User: The target is a bacterial DUF1508 domain-containing protein: MTINLRKSEAKEPFSFIYVNAEGKTIVKSENYSQKPSAKNGIESVRKNCQDDARYEFKKSSNEKFFFNIKATNAQFVGTSALFVTEEERTAAIAELKVDSADAKVSEV
The starting design is a 65-residue minibinder: MSLLERALELAMDMDEEEMRGQLPAIFMEALADTGEGDEENWVEAYDRFKDPIREAYRRYKRARQ

This is the structural model for those sequences.
């Protein structure tokens, strides 16, 4: 698993993504104006993904599944990809819990 | 229904602080419900739709003053 710290030309240029070994982006952050904010968000995902109480599970009207991760103050930290099944969503959470702590940050 | 119309529908009853704090979640639900984005490139789609959603929300709230 790799974490990409991204910078765009937008007013809020910094964000991060968690990318699994298959190259799928499984979690994206909000867009931040400051690089340290994005770095703190990376660490917030590593921490909060371990606590099942931090997950908000979502199902769209078109039967797609995703999740949000929130910090203890209910602040949004990241949103997941769309999954076709609940099982795929559960597998992505398990992958995140296992691999996130040791995932290396790549500044792209 | 468009992604912008769906996102506004999800956000219209929120205050601005609540909407800003949930914007990525609002986007993802709207993307999933409408399919009007590139779901395979949803990271870039969020960057493209973030400001249009904020603007639609602010226009909606201004009209209701």
How does it sit on the target?

Model: It lies across the target's strands and loops. On binder helix 2, M28 rests against target F66, T79, A81 and L82, while D33 hydrogen-bonds to target S61. On helix 3, W42 and V43 cover target T25 and K28, and D47, K50 and R54 form salt bridges. All structures and binding outcomes here are computer predictions, not measurements.

User: What does D33->I + Y46->W do in the first round?

Model: Predicted binding is reduced. Isoleucine cannot reproduce aspartate's side-chain hydrogen bonds and only grazes target S61 and N62. Tryptophan stays against target K28 but hydrogen-bonds to target N31 instead of E30. Either mutation could be responsible.

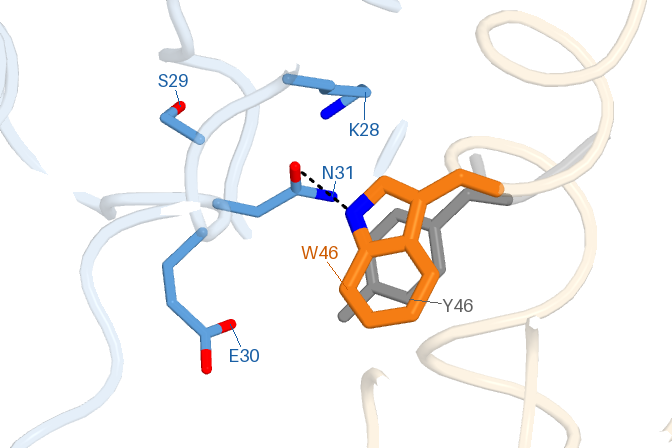
Y46->W beside target K28, S29, E30 and N31, with the old side chain gray, the new one orange and target residues blue. Here and below, any dashes link polar atoms that lie close in one sampled model; the text goes by what most predictions agree on, which may be fewer bonds.

User: And P24->V, in helix 2?

Model: It greatly reduces predicted binding. Proline sits against target E30 and F76, whereas the valine variant has no reliable placement. Valine branches right next to the backbone, which may fit poorly here.

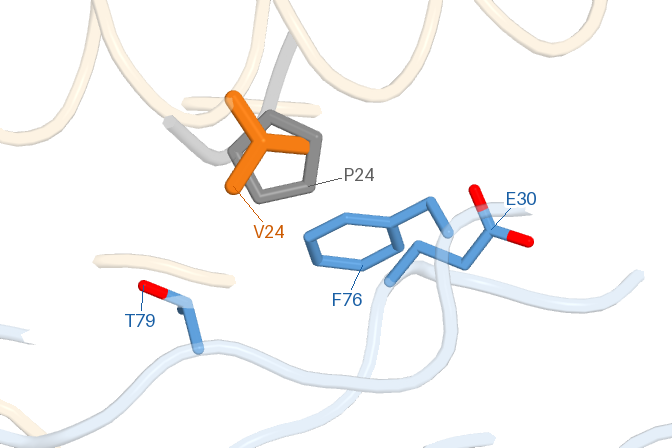
P24->V near target E30, F76 and T79.

User: How does A32->V + K50->R fare?

Model: Predicted binding is reduced. Valine touches target S60 and N62 but loses alanine's backbone hydrogen bond to N62 and its packing with target K64 and L82. Arginine keeps the salt bridges to target E12 and E30 and adds contact with N31, so valine seems the likelier cause.

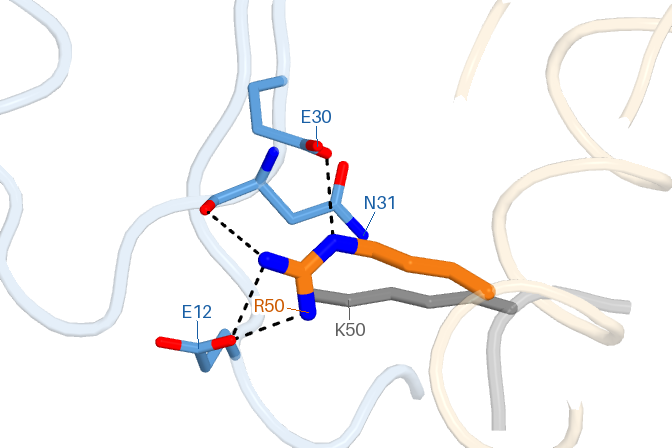
K50->R with target E12, E30 and N31.

User: What about D33->Q + R54->K?

Model: This pair also reduces predicted binding, leaving the starting design as the incumbent. Glutamine retains only part of aspartate's hydrogen bonding to the target's S61 loop, and lysine, shorter than arginine, loses the salt bridge to target E12.

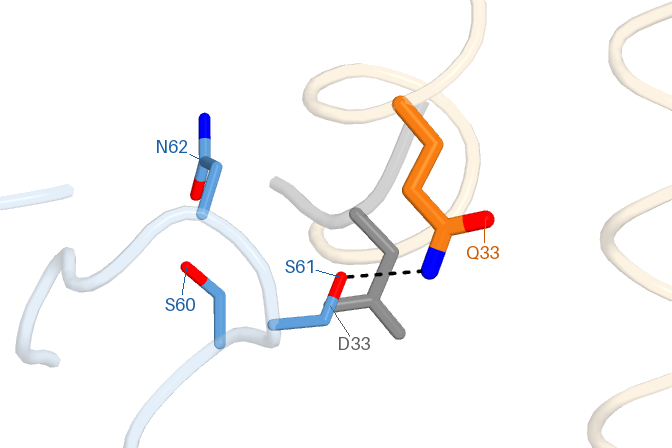
D33->Q beside target S60, S61 and N62.

User: What happens with S2->T + E29->Q?

Model: Predicted binding is improved, and this becomes the incumbent. In helix 2, position 29 trades a salt bridge with target K58 for packing against target F66, and binder A25 gains a backbone hydrogen bond to target T79. Loop position 2 has no lasting target contact either way, so the neutral glutamine probably matters more, though it is not tested alone.

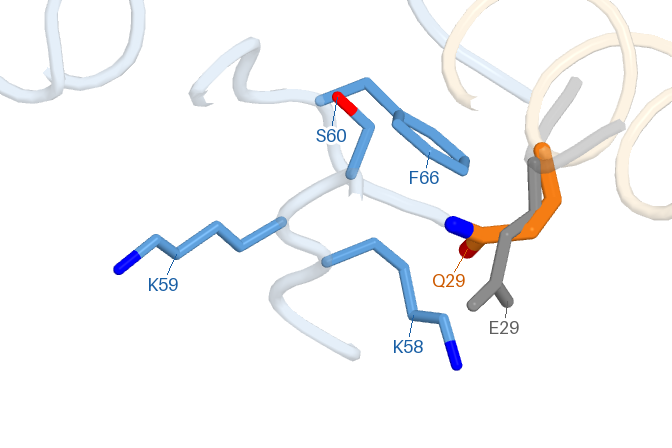
E29->Q among target K58, K59, S60 and F66.

User: And K50->R by itself?

Model: It improves predicted binding and is carried forward. In the incumbent, lysine merely leans on target N31. Arginine keeps that contact and forms a salt bridge with target E12, plausibly through its longer reach. This adds to the suspicion on A32->V earlier, although the background differs.

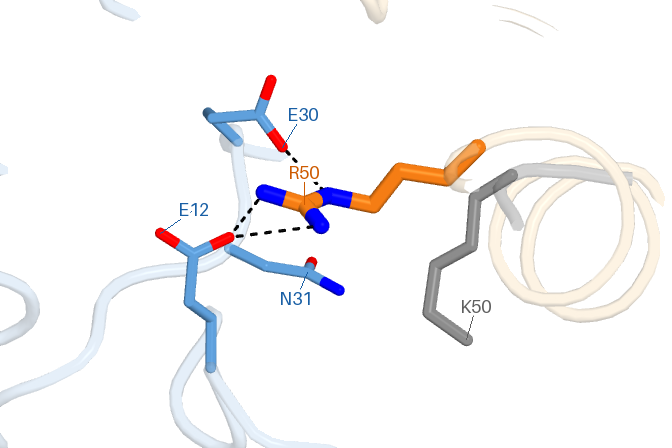
K50->R near target E12, E30 and N31.

User: What does A25->Y do in helix 2?

Model: Predicted binding is sharply reduced. Alanine tucks against target F76, with its backbone hydrogen-bonded to target T79. Tyrosine loses both contacts and just brushes target N68, suggesting too little room for a ring.

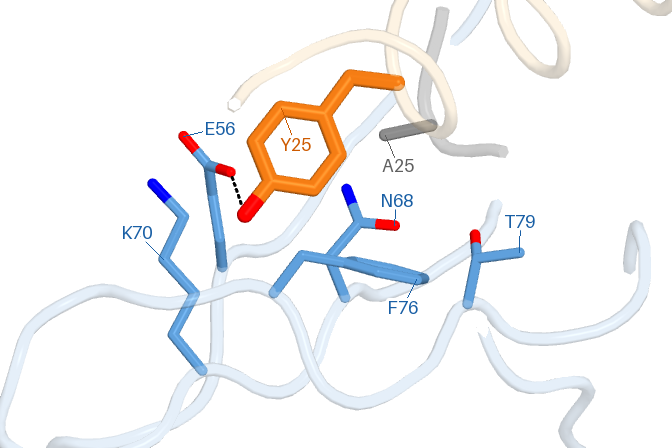
A25->Y with target E56, N68, K70, F76 and T79.

User: How about P24->Q?

Model: Predicted binding is essentially unchanged, so the incumbent keeps proline. In place of proline's contact with target E30, glutamine hydrogen-bonds to target K28 and S29 and touches T79. Binder A25 loses its hydrogen bond to target T79, however, so gains and losses may cancel.

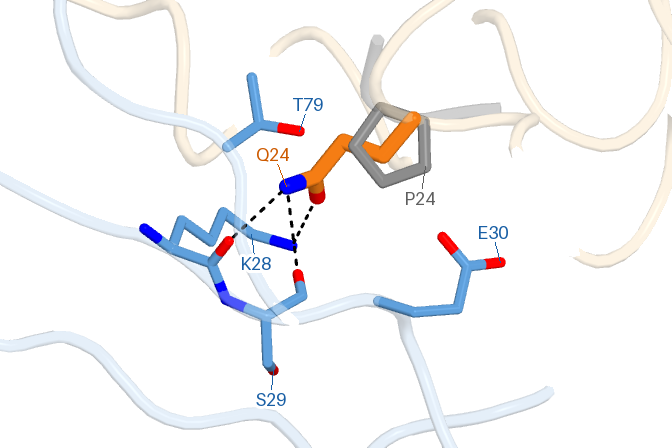
P24->Q beside target K28, S29, E30 and T79.

User: What comes of A25->K + R54->Q?

Model: There is a large reduction in predicted binding. Lysine forms a salt bridge with target E56 but brings its positive charge close to target K70, and the backbone bond to target T79 disappears. Glutamine gives up the salt bridge to target E12. Crowding and repulsion at 25 are plausible causes, but this round cannot separate the mutations.

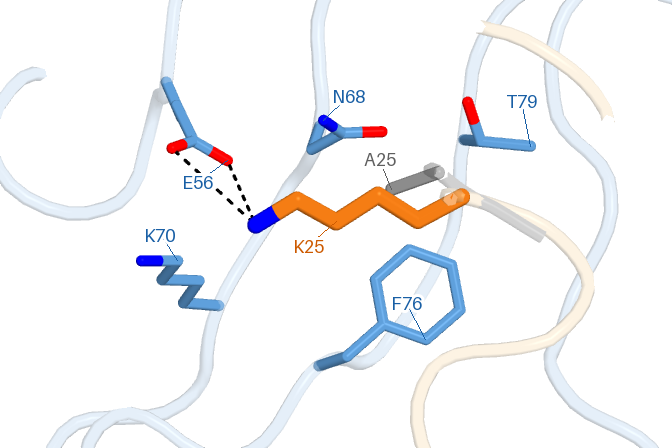
A25->K among target E56, N68, K70, F76 and T79.

User: And A25->S?

Model: Predicted binding is improved, and serine joins the incumbent. It stays against target F76 and hydrogen-bonds to target N68, replacing the backbone bond to target T79. Its hydroxyl appears to supply a polar partner while remaining small enough to fit.

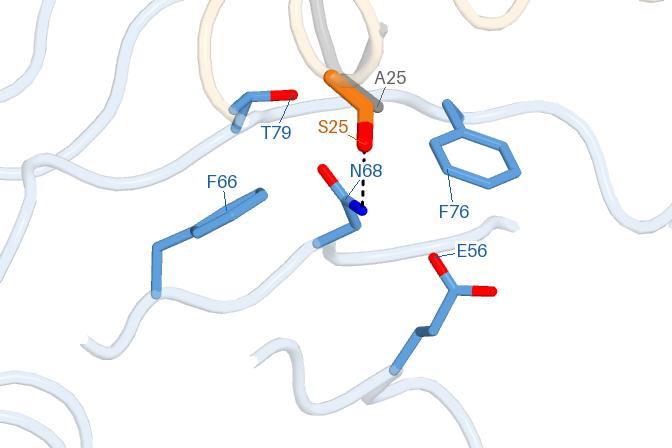
A25->S with target E56, F66, N68, F76 and T79.

User: What does P24->L + R54->L give?

Model: The pair improves predicted binding, and both mutations are kept. Where proline rested on target E30, L24 lies against target K28 and T79 and makes a backbone hydrogen bond to E30. Unlike proline, leucine has a backbone NH to donate, and it branches farther out than valine. L54 loses the salt bridge to target E12 and makes no lasting target contact, so the gain probably comes from L24, though neither is isolated.

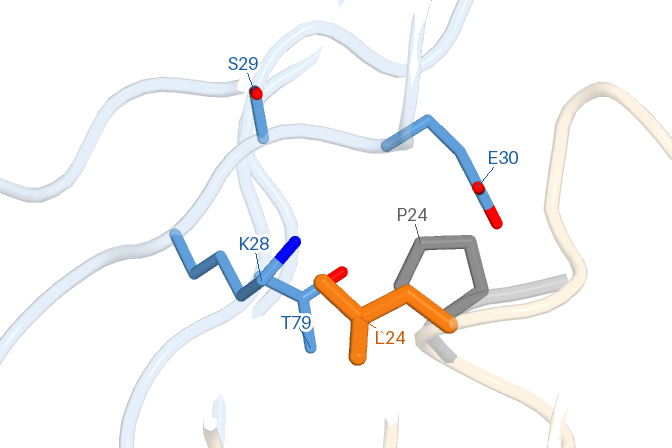
P24->L near target K28, S29, E30 and T79.

User: How does R20->T + S25->W turn out?

Model: Predicted binding is greatly reduced, and no dependable bound arrangement emerges. These helix 2 mutations remove the arginine paired with target E12 and the hydroxyl bonded to target N68. Tryptophan probably overfills position 25, as tyrosine seems to, but the lost charge may contribute.

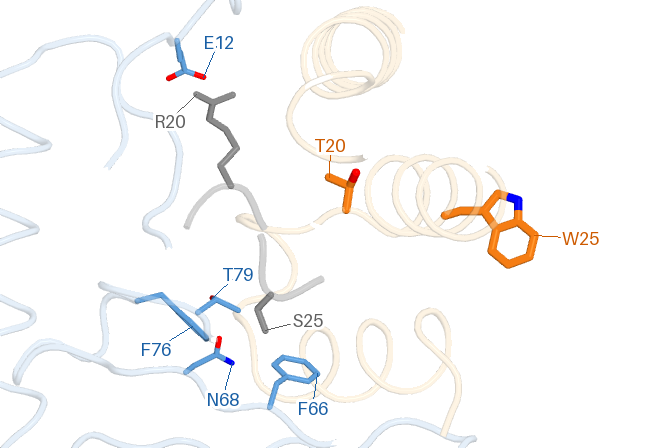
R20->T + S25->W overlaid on the incumbent's pose, with target E12, F66, N68, F76 and T79.

User: What about M28->F?

Model: It strongly reduces predicted binding. Phenylalanine still meets target F66, T79, A81 and L82, and adds S80. Its binder neighbors suffer, though: S25 leaves target F76, Q29 loses a hydrogen bond to the backbone of target K59, and A32 leaves target L82. The rigid ring may shift helix 2 where flexible methionine molds to the surface.

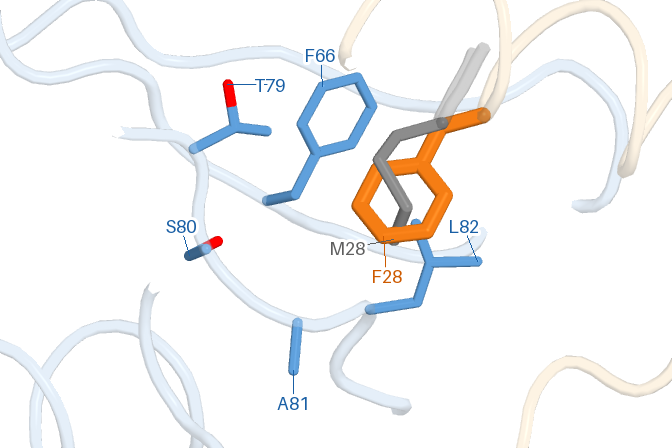
M28->F against target F66, T79, S80, A81 and L82.

User: And V43->T, in helix 3?

Model: Predicted binding stays about the same, and valine is retained. Threonine has a similar shape but is more polar, keeping contact with target K28 while losing target I17 and T25. A hydrogen bond gained between binder D47 and target N31 may compensate.

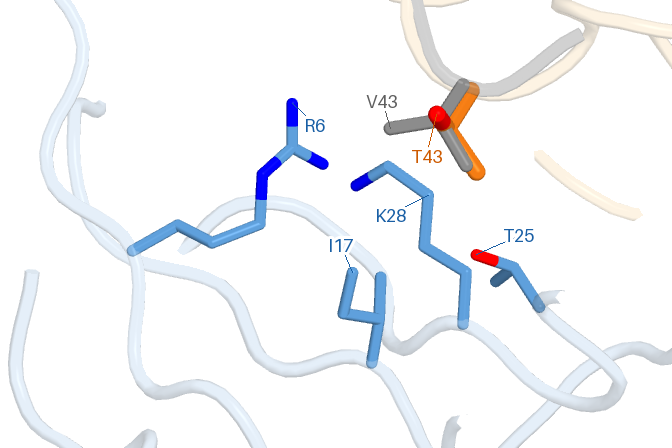
V43->T with target R6, I17, T25 and K28.

User: What is the effect of L24->I + D47->N?

Model: Predicted binding is heavily reduced, and the variant cannot be placed with confidence. Isoleucine branches next to the backbone, like valine, and may spoil leucine's fit against target K28 and T79. Asparagine removes the charge that pairs with target R6. Either or both could matter.

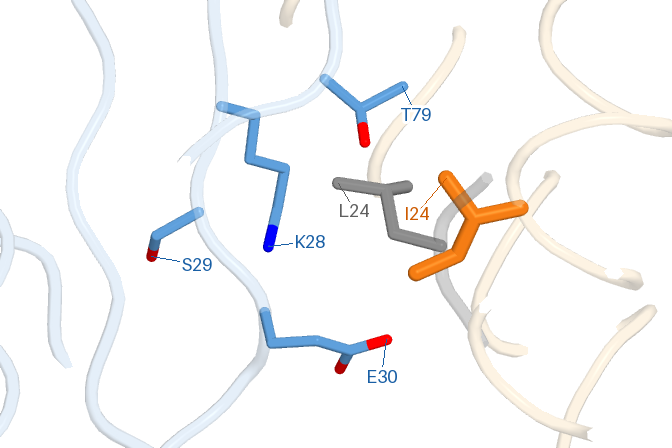
L24->I overlaid on the incumbent's pose, with target K28, S29, E30 and T79.

User: And S25->L + D47->K?

Model: Again predicted binding is greatly reduced, with no trustworthy complex to inspect. Judging from the old contacts, leucine adds bulk where serine bonds to target N68, and lysine puts a positive charge where aspartate pairs with target R6.

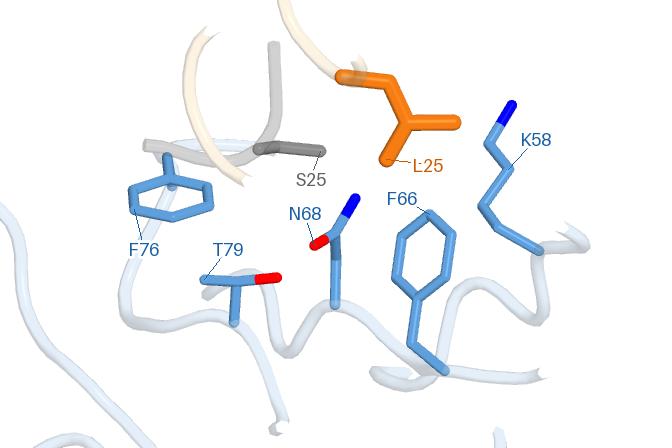
S25->L near target K58, F66, N68, F76 and T79.

User: Which design is best overall?

Model: The incumbent carrying S2->T + P24->L + A25->S + E29->Q + K50->R + R54->L. Its predicted binding is greatly improved over the start, and its interface is confidently modelled.
Its sequence is: MTLLERALELAMDMDEEEMRGQLLSIFMQALADTGEGDEENWVEAYDRFRDPILEAYRRYKRARQ

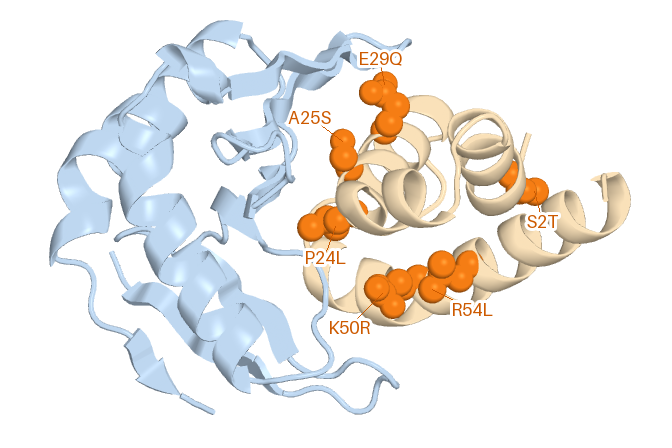
The whole final complex, with the target pale blue, the binder pale orange and side chains that differ from the start as orange spheres.

User: What does this target want from a binder?

Model: On helix 2, the predictions favor leucine at 24 against target K28 and T79, a small hydrogen-bonding serine at 25 beside target N68, and flexible methionine at 28 on the patch around target F66 and L82. Neutral Q29, small A32 and hydrogen-bonding D33 also appear preferred, though that evidence comes from paired mutations.

On helix 3, they favor arginine at 50 facing target E12 and E30, and probably an acid at 47 facing target R6. Binder Y46 hydrogen-bonds to target E30, and position 43 accepts valine or threonine. Binder W42 supplies broad packing, and binder R20 and E39 pair with target E12 and K64 respectively, but none of these three is tested alone.

The predictions argue against branching next to the backbone at 24, bulk at 25 and phenylalanine at 28. They favor side chains that fit without costing their neighbors contacts.